Designing an antibody against a UPF0033 domain-containing protein

The target is a UPF0033 domain-containing protein, and the sequence used here may be just one domain of it: MKIDKKIDIRGEVCPYTFVKSKLAIEEINPGEVLEVVVDHLPAVENVPRSLENEGHEILEVSKISDEGWKIVVRKKE

The binder is an antibody Fv that starts as: VH: QVQLVQSGAEVKKPGASVKVSCKASGYLFSWYATHWVRQAPGQGLEWMGYIIVHKGEIKYNEKFKGKATMTSDTSASTAYMELSSLRSDDTAVYYCARTLLVTTYLLAYWGQGTTVTVSS VL: DIVMTQSPSTLSASVGDRVTITCKASQSIDDELAWYQQKPGKAPKLLISDATTLQSGVPSRFSGSGSGTEFTLTISSLQPDDFATYFCQQYYSDSVTFGQGTKLEIK

Predicted starting complex, target first:
């Protein structure tokens, strides 16, 4: 799967995890794919929910290692 | 490290019921569909249905409506399938499987299978 | 439901042979087809997604082709580890269906 933009926001906590994810997805074109890496456990649930509520399509939410989680999202049209 | 670990083998008499568990790890359980697939001895794979917790969605293969009941416990990251009114032709290996992506029906990750044997 | 028909049902071959297994769909499924390998007593293993995409860790002797209604799995030079049952699966529909399987046996 092609990733058009990737941000690593490990070390951030809510609400900044969502704010930075939203800013990142605004920088890509509709239909493009953003990967977000987080280590804040509340963000693992909250970021995908918030992005989906804004109409984006969540493709993955998975643990990448002992060091974090990735969230993969396609920007809405 | 996506992992699906199923409960152990069961031996049941006709008319009984059985509940198979599938414990998930390595991903956000509530977002992915968990599918159930059975395989009778020497036979092919037969899709039974799926459950997606965050959408509140359960879909059954019509063949198994009334036979199978799929549930989950999100706090334990565990999916369940209960089979009722067991008959000898329910003897099979039952697999749980997770999709490759949240949005696809491609079954990429499989549990080890649970053998259910129904005999008098 | 989308019916998936595999052929042959059983295939006998020798180490080193090139083998081909065919899967036909009752309607177009674009490229949304997967191939699985299953050994006795084990869960199916995903080999190929999207008709042609080889999964990580799967030997390059495996390849997939096709789109629409007709798909093939090819093993270019059969190895002892390849004797197993192979299944195709469509995931075009939320009502998943599998081919009936092809058992690949040693000749």
């Amino acid at each position: 799967m092609k990733i058009d933009k990737k941000i690593d926001i490990r070390g951030e906590v809510c609400p900044y995890t969502f704010v930075k994810s939203k800013l990142a997805i605004e920088e890509i074109n509709p239909g493009e794919v953003l990967e977000v890496v987080v280590d804040h456990l509340p963000a693992v649930e909250n970021v995908p929910r918030s992005l989906e509520n804004e109409g984006h399509e969540i493709l993955e939410v998975s643990k990448i290692s002992d060091e974090g989680w990735k969230i993969v999202v396609r920007k809405k049209e | 490290q996506v992992q699906l670990v199923q409960s152990g083998a069961e031996v049941k008499k006709p008319g009984a019921s059985v509940k198979v568990s599938c414990k998930a790890s390595g991903y956000l359980f509530s977002w992915y569909a968990t599918h159930w697939v059975r395989q009778a001895p020497g036979q092919g794979l037969e899709w039974m249905g799926y459950i997606i917790v965050h959408k509140g969605e359960i879909k059954y293969n019509e063949k198994f409506k009334g036979k199978a009941t799929m549930t989950s416990d999100t706090s334990a990251s565990t999916a369940y399938m209960e089979l009722s009114s067991l008959r000898s032709d329910d003897t099979a290996v039952y697999y749980c499987a997770r999709t490759l992506l949240v949005t696809t029906y491609l079954l990429a990750y499989w549990g080890q299978g649970t053998t259910v044997t129904v005999s008098s | 439901d989308i019916v998936m028909t595999q052929s042959p049902s059983t295939l006998s071959a020798s180490v080193g042979d090139r083998v081909t297994i065919t899967c036909k769909a009752s309607q177009s499924i674009d490229d949304e087809l997967a191939w699985y390998q299953q050994k006795p007593g084990k869960a199916p293993k995903l080999l190929i997604s999207d008709a042609t995409t080889l999964q990580s860790g799967v030997p390059s002797r495996f390849s997939g082709s096709g789109s629409g209604t007709e798909f093939t799995l090819t093993i270019s030079s059969l190895q002892p580890d390849d004797f197993a049952t192979y299944f195709c699966q469509q995931y075009y529909s939320d009502s998943v269906t599998f081919g009936q399987g092809t058992k690949l046996e040693i000749k």

The site combines a strand running from E57 to K63 with a helical face bearing V44, E45, P48, R49 and E52. Target residues have no prefix, while H: and L: mark the antibody's heavy and light chains, each numbered sequentially. Every structure and every shift in binding described here is a prediction, with no measurement behind it.

At the start, two heavy-chain loops form backbone hydrogen bonds with the strand. In CDR-H1, H:G26 pairs with K63 and H:L28 with V61; in CDR-H3, H:V102 pairs with L59. H:W31 and H:H54 reach the helix. Each round makes one change to the incumbent, the best design so far.

Round 1. What happens when H:Y27→T replaces an aromatic ring in CDR-H1 with a short, branched side chain?

Result: The modelled interaction gets much weaker. The tyrosine rests against S62, whereas the threonine variant cannot be placed reliably on the target. Since H:Y27 sits between two residues that bond to the strand, its ring may help hold their backbone in position.

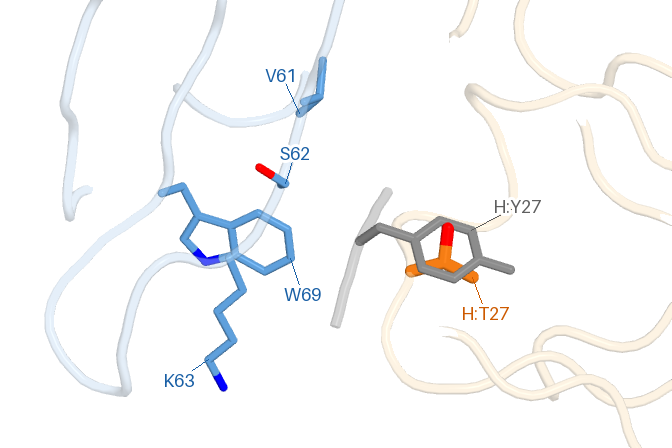
H:Y27→T, with the old side chain in gray, the new one in orange, and target residues V61, S62, K63 and W69 in blue. Only one of the repeated predictions is pictured each time, with dashes for its possible hydrogen bonds; some don't hold up in repeat predictions, and the text doesn't count them.

Round 2. How does L:S93→T, which adds a methyl group in CDR-L3, affect the design?

Result: Predicted affinity is about the same, and the incumbent stays. Neither serine nor threonine makes lasting contact with the target, so the methyl probably has little to act on.

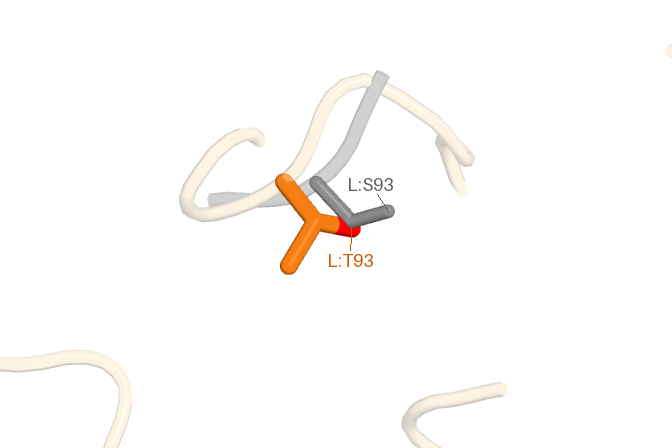
L:S93→T, with no target residue near enough to be drawn.

Round 3. In CDR-H1, H:W31→R exchanges a broad ring system for a flexible, positively charged side chain. Which way does binding move?

Result: The change is predicted to boost binding greatly, and H:R31 enters the incumbent. Tryptophan lies across P48, R49, E52 and I58, while arginine forms a salt bridge with E52. Pairing with that acid appears to be worth more than the tryptophan's wider coverage.

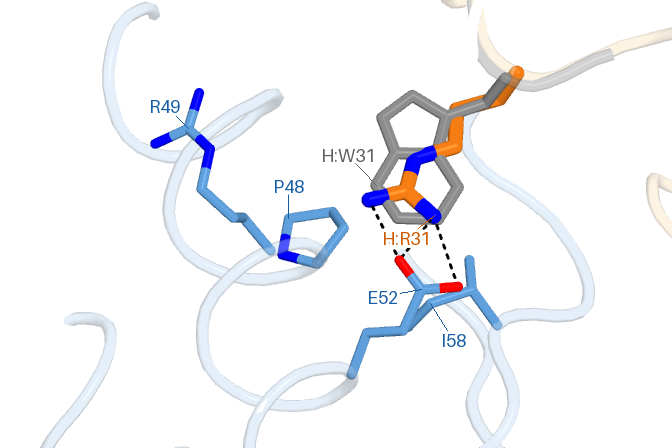
H:W31→R beside target residues P48, R49, E52 and I58.

Round 4. What follows from enlarging the neighboring ring with H:Y32→W?

Result: By the model, this design is far less likely to bind. Tyrosine sits against E60 and V61 and hydrogen-bonds to the V61 backbone. With tryptophan, no dependable bound arrangement emerges, perhaps because the larger ring does not fit so close to the strand.

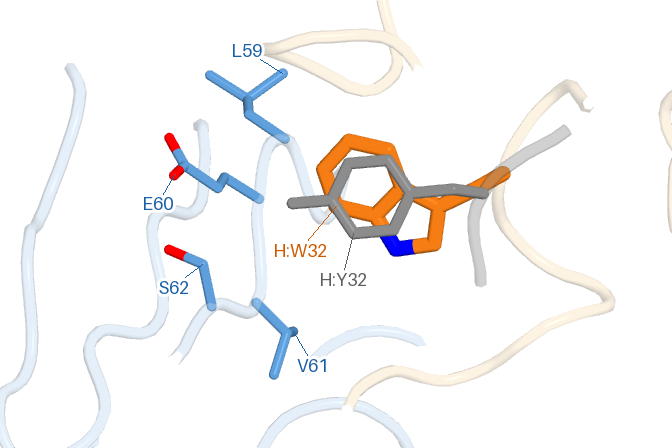
H:Y32→W with target residues L59, E60, V61 and S62.

Round 5. H:L28→A trims a CDR-H1 side chain to a methyl group. What would you expect?

Result: Predicted affinity is lower. Leucine touches both V44 and V61, bridging helix and strand. Alanine keeps the backbone bond and the contact with V61 but no longer reaches V44, which suggests that this hydrophobic reach matters.

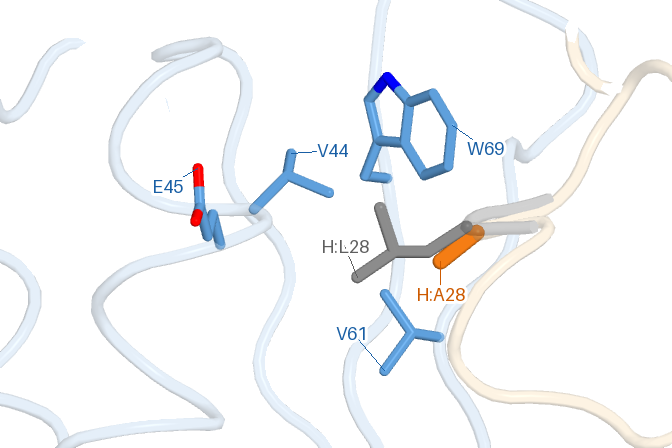
H:L28→A among target residues V44, E45, V61 and W69.

Round 6. And H:L28→I, which keeps leucine's size but moves its branch point?

Result: This is expected to hurt badly. Leucine's contacts with V44 and V61 give way to a complex too uncertain to interpret. Isoleucine branches right beside the backbone, where it may interfere with the pairing to V61. Equal size and similar chemistry need not mean an equal fit.

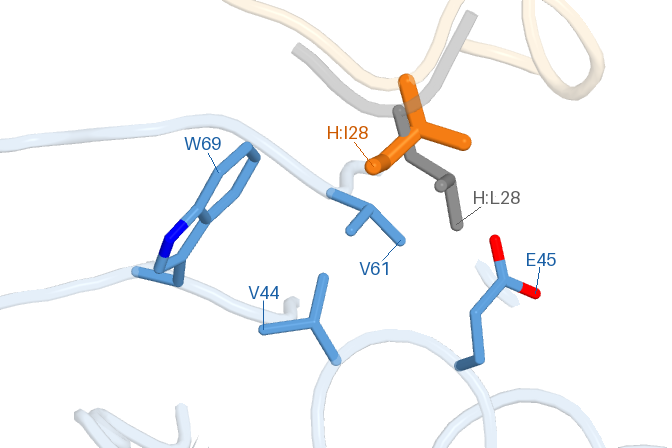
H:L28→I among target residues V44, E45, V61 and W69.

Round 7. Turning to CDR-H3, what does a negative charge do in H:V102→D?

Result: The change is predicted to diminish binding sharply. Valine leans on L59 and bonds to its backbone, but the model finds no convincing placement for the aspartate variant. A carboxylate is plausibly ill suited to a hydrophobic spot on a strand that already carries the acids E57 and E60.

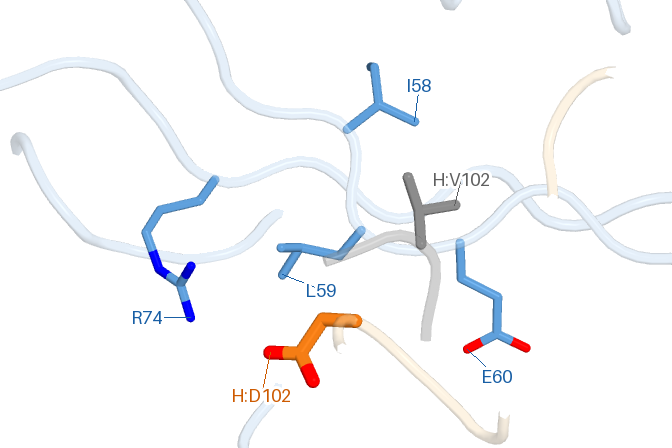
H:V102→D laid onto the earlier design's pose, with target residues I58, L59, E60 and R74.

Round 8. One position along, H:T103→I makes the side chain larger and nonpolar. How does that play out?

Result: Predicted affinity is much lower. Both side chains lie against E57 and L59, but in CDR-H1, H:Y32 loses its close contact with V61. The added bulk may shift the antibody along the strand, so that the cost shows up in another loop.

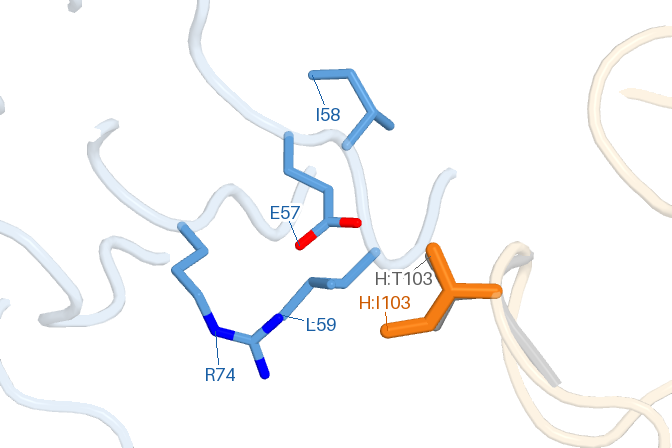
H:T103→I near target residues E57, I58, L59 and R74.

Round 9. Back in CDR-H1, what comes of swapping one aromatic for another with H:Y27→W?

Result: The modelled interaction gets far weaker. Tryptophan meets S62 just as tyrosine does, so the contacts do not explain the drop. Tyrosine is preferred to both the smaller and the larger replacement.

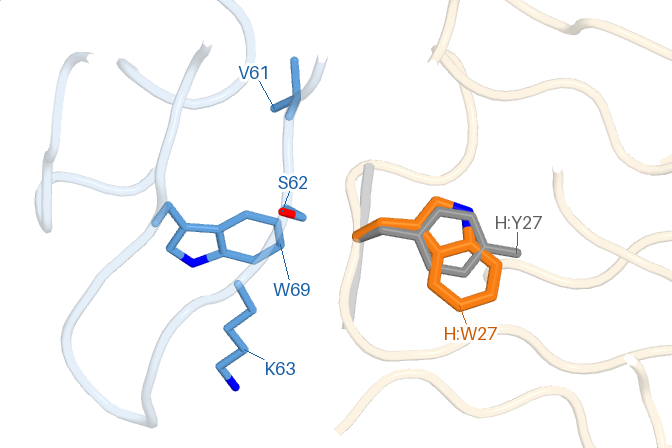
H:Y27→W alongside target residues V61, S62, K63 and W69.

Round 10. Suppose the incumbent's CDR-H1 arginine becomes an uncharged, aliphatic residue, H:R31→L. What then?

Result: A large loss of binding is predicted. The salt bridge with E52 disappears and leucine settles against V61 instead. Meanwhile H:L28 loses its contact with V44, and H:Y32 no longer presses against V61, so the disturbance seems to spread through the loop.

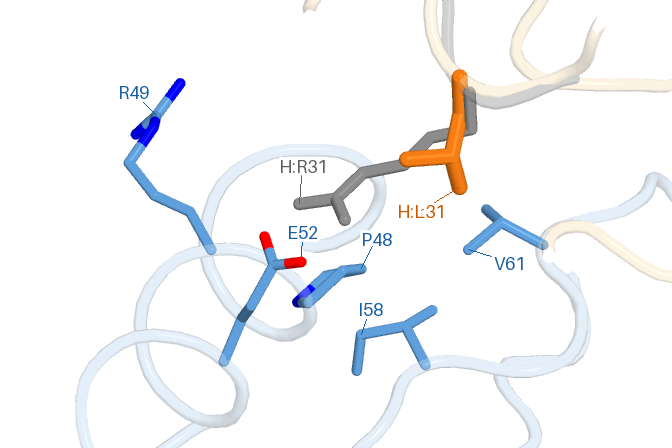
H:R31→L with target residues P48, R49, E52, I58 and V61.

Round 11. How does a shorter hydrophobic side chain fare there, in H:R31→V?

Result: The design is much less likely to bind, by the model. Valine also trades the E52 salt bridge for contact with V61, and a new contact between H:V102 and I58 does not make up the difference. Neither aliphatic residue engages the helix, which may be their shared weakness.

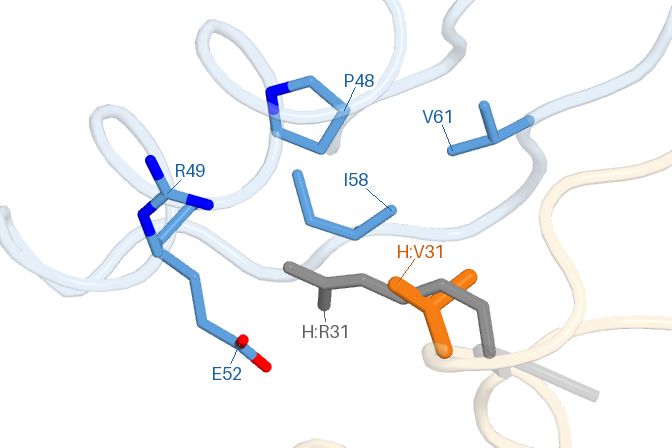
H:R31→V with target residues P48, R49, E52, I58 and V61.

Round 12. What is the effect of H:S30→N, an exchange of small polar residues in CDR-H1?

Result: It is expected to hurt considerably. Neither residue holds a steady contact with the target, yet H:Y32 again loses its close fit against V61. An indirect effect on loop shape is possible, though the contacts leave the cause open.

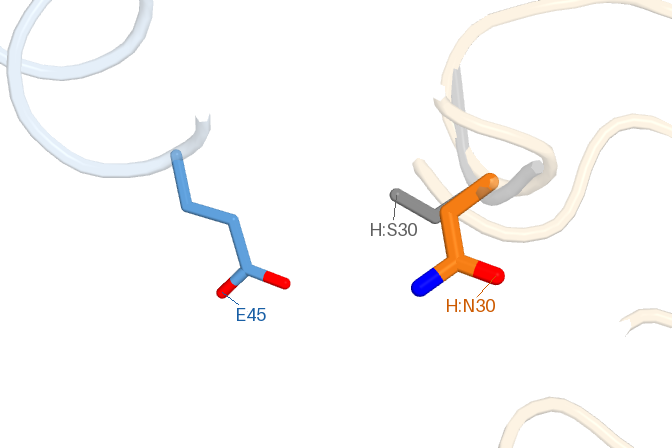
H:S30→N near target residue E45.

Round 13. In CDR-H2, H:H54→N puts an amide in place of an imidazole ring. How does the interface respond?

Result: The modelled interaction gets weaker. Histidine hydrogen-bonds to E52, while asparagine makes no sustained contact, probably because its reach is shorter. H:R31 picks up a contact with I58, but that does not offset the loss.

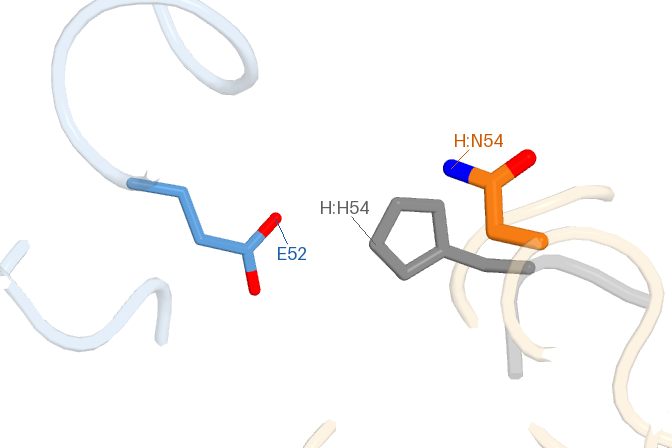
H:H54→N beside target residue E52.

Round 14. What about bringing a ring and a hydroxyl into CDR-H1 with H:L28→Y?

Result: This change is predicted to diminish binding. Tyrosine keeps leucine's contacts with V44 and V61, including the backbone bond, and also touches and hydrogen-bonds to E45. H:R31 gains contact with V61 as well. These additions do not explain the outcome; strain or the cost of stripping water from E45 might outweigh them.

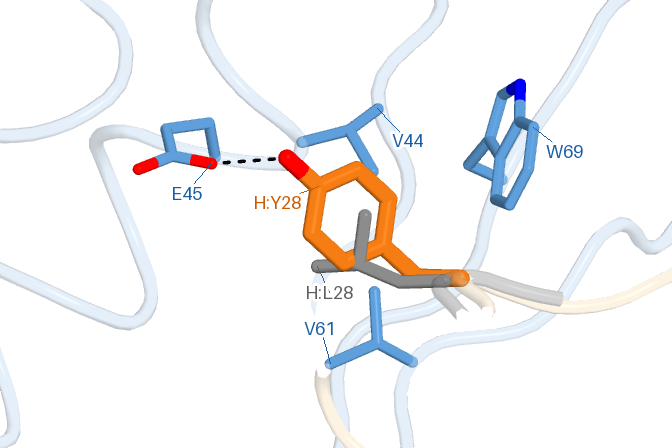
H:L28→Y among target residues V44, E45, V61 and W69.

Round 15. H:Y32→F keeps this CDR-H1 ring and removes its hydroxyl. Where does that leave the design?

Result: Predicted affinity is higher, and H:F32 joins H:R31 in the incumbent. Phenylalanine stays against E60 but gives up tyrosine's contact and hydrogen bond with V61. In CDR-H3, H:R98 gains a salt bridge with E60. Removing the hydroxyl may let that charged pair form, more than repaying the lost bond.

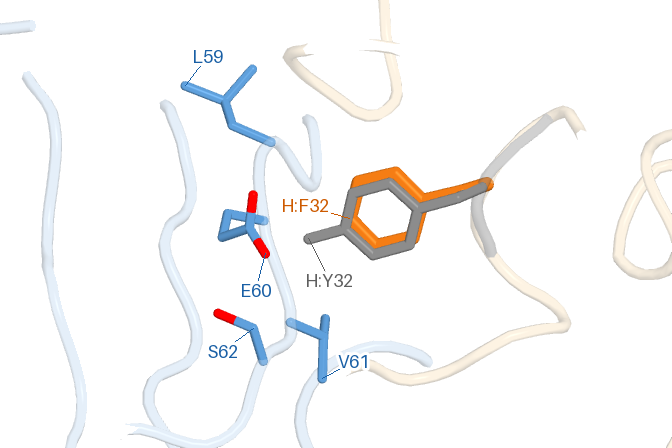
H:Y32→F with target residues L59, E60, V61 and S62.

Round 16. What happens when H:L100→N makes a CDR-H3 side chain polar at roughly the same size?

Result: By the model, the design is less likely to bind. Both residues only graze E60, so target contacts offer no clear explanation. Leucine may instead help support the loop itself.

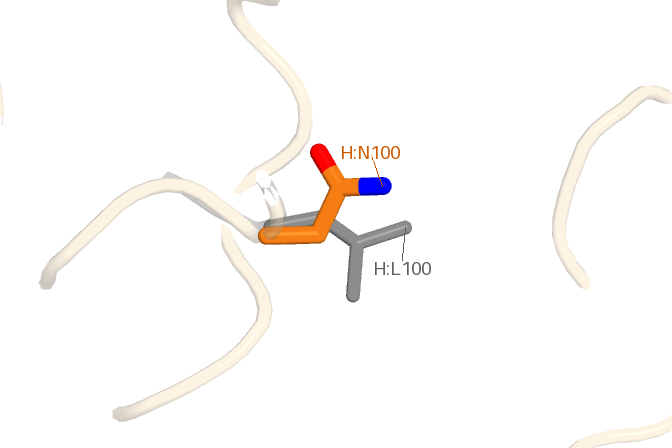
H:L100→N, with no target residue close enough to appear.

Round 17. With H:F32 now next door, how does H:R31→F, a single aromatic ring in place of the charge, compare?

Result: The change is expected to help, and H:F31 is carried into the incumbent. Arginine touches P48 and forms the salt bridge with E52, whereas phenylalanine nestles against P48, R49 and I58. The salt bridge is therefore dispensable in this setting, and a compact ring may fit the surface between helix and strand especially well. Tryptophan, leucine and valine are tested only beside H:Y32, so comparison with them is indirect.

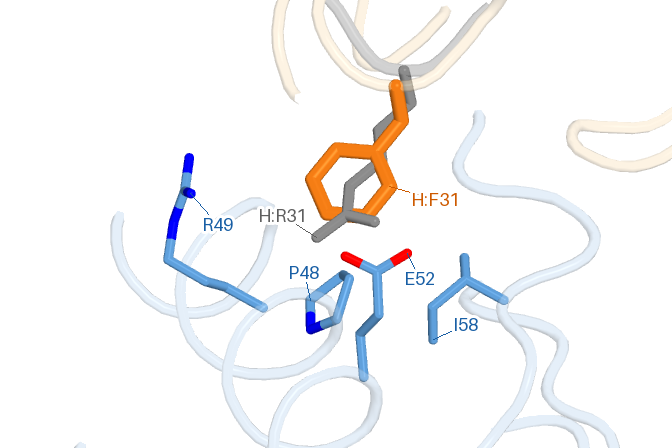
H:R31→F beside target residues P48, R49, E52 and I58.

The best design overall carries H:W31→F/H:Y32→F relative to the start. Its predicted affinity is much higher than the starting design's, and its interface is modelled with confidence. Its sequence is: VH: QVQLVQSGAEVKKPGASVKVSCKASGYLFSFFATHWVRQAPGQGLEWMGYIIVHKGEIKYNEKFKGKATMTSDTSASTAYMELSSLRSDDTAVYYCARTLLVTTYLLAYWGQGTTVTVSS VL: DIVMTQSPSTLSASVGDRVTITCKASQSIDDELAWYQQKPGKAPKLLISDATTLQSGVPSRFSGSGSGTEFTLTISSLQPDDFATYFCQQYYSDSVTFGQGTKLEIK

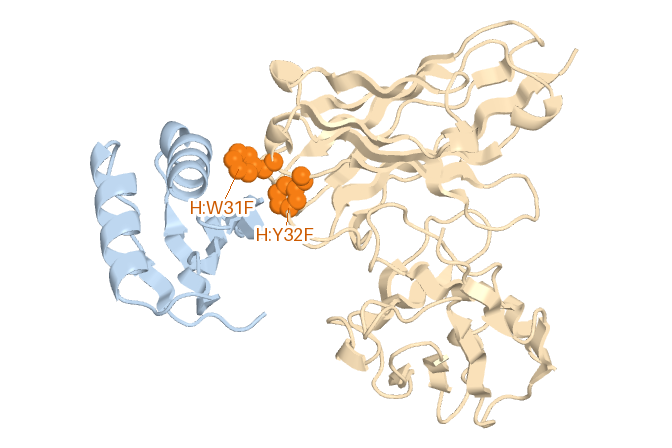
The whole final complex, with the target in pale blue, the binder in pale orange and the side chains of H:W31→F/H:Y32→F as orange spheres.

So what does this target want from a binder? The predictions favor a heavy chain that follows the strand, with backbone bonds from H:G26 to K63, H:L28 to V61 and H:V102 to L59. Around these they favor tyrosine at H:27 against S62, leucine at H:28 between helix and strand, valine at H:102 against I58 and L59, and a small threonine at H:103 beside E57 and L59. In the final model, H:L101 also covers L59, and H:Q1 meets K63 and I64.

At H:31, the predictions prefer a side chain that engages the helix, with phenylalanine ahead of arginine and arginine well ahead of tryptophan. They prefer phenylalanine at H:32 too, and the nearby acids each have a partner, H:H54 for E52 and H:R98 for E60.

They argue against tryptophan at H:27 or H:32, branching next to the backbone at H:27 or H:28, alanine or tyrosine at H:28, leucine or valine at H:31, a shorter amide at H:54, an acid at H:102 and added nonpolar bulk at H:103. They also favor keeping H:S30 and H:L100, where asparagine is expected to hurt even though these positions make little or no contact with the target.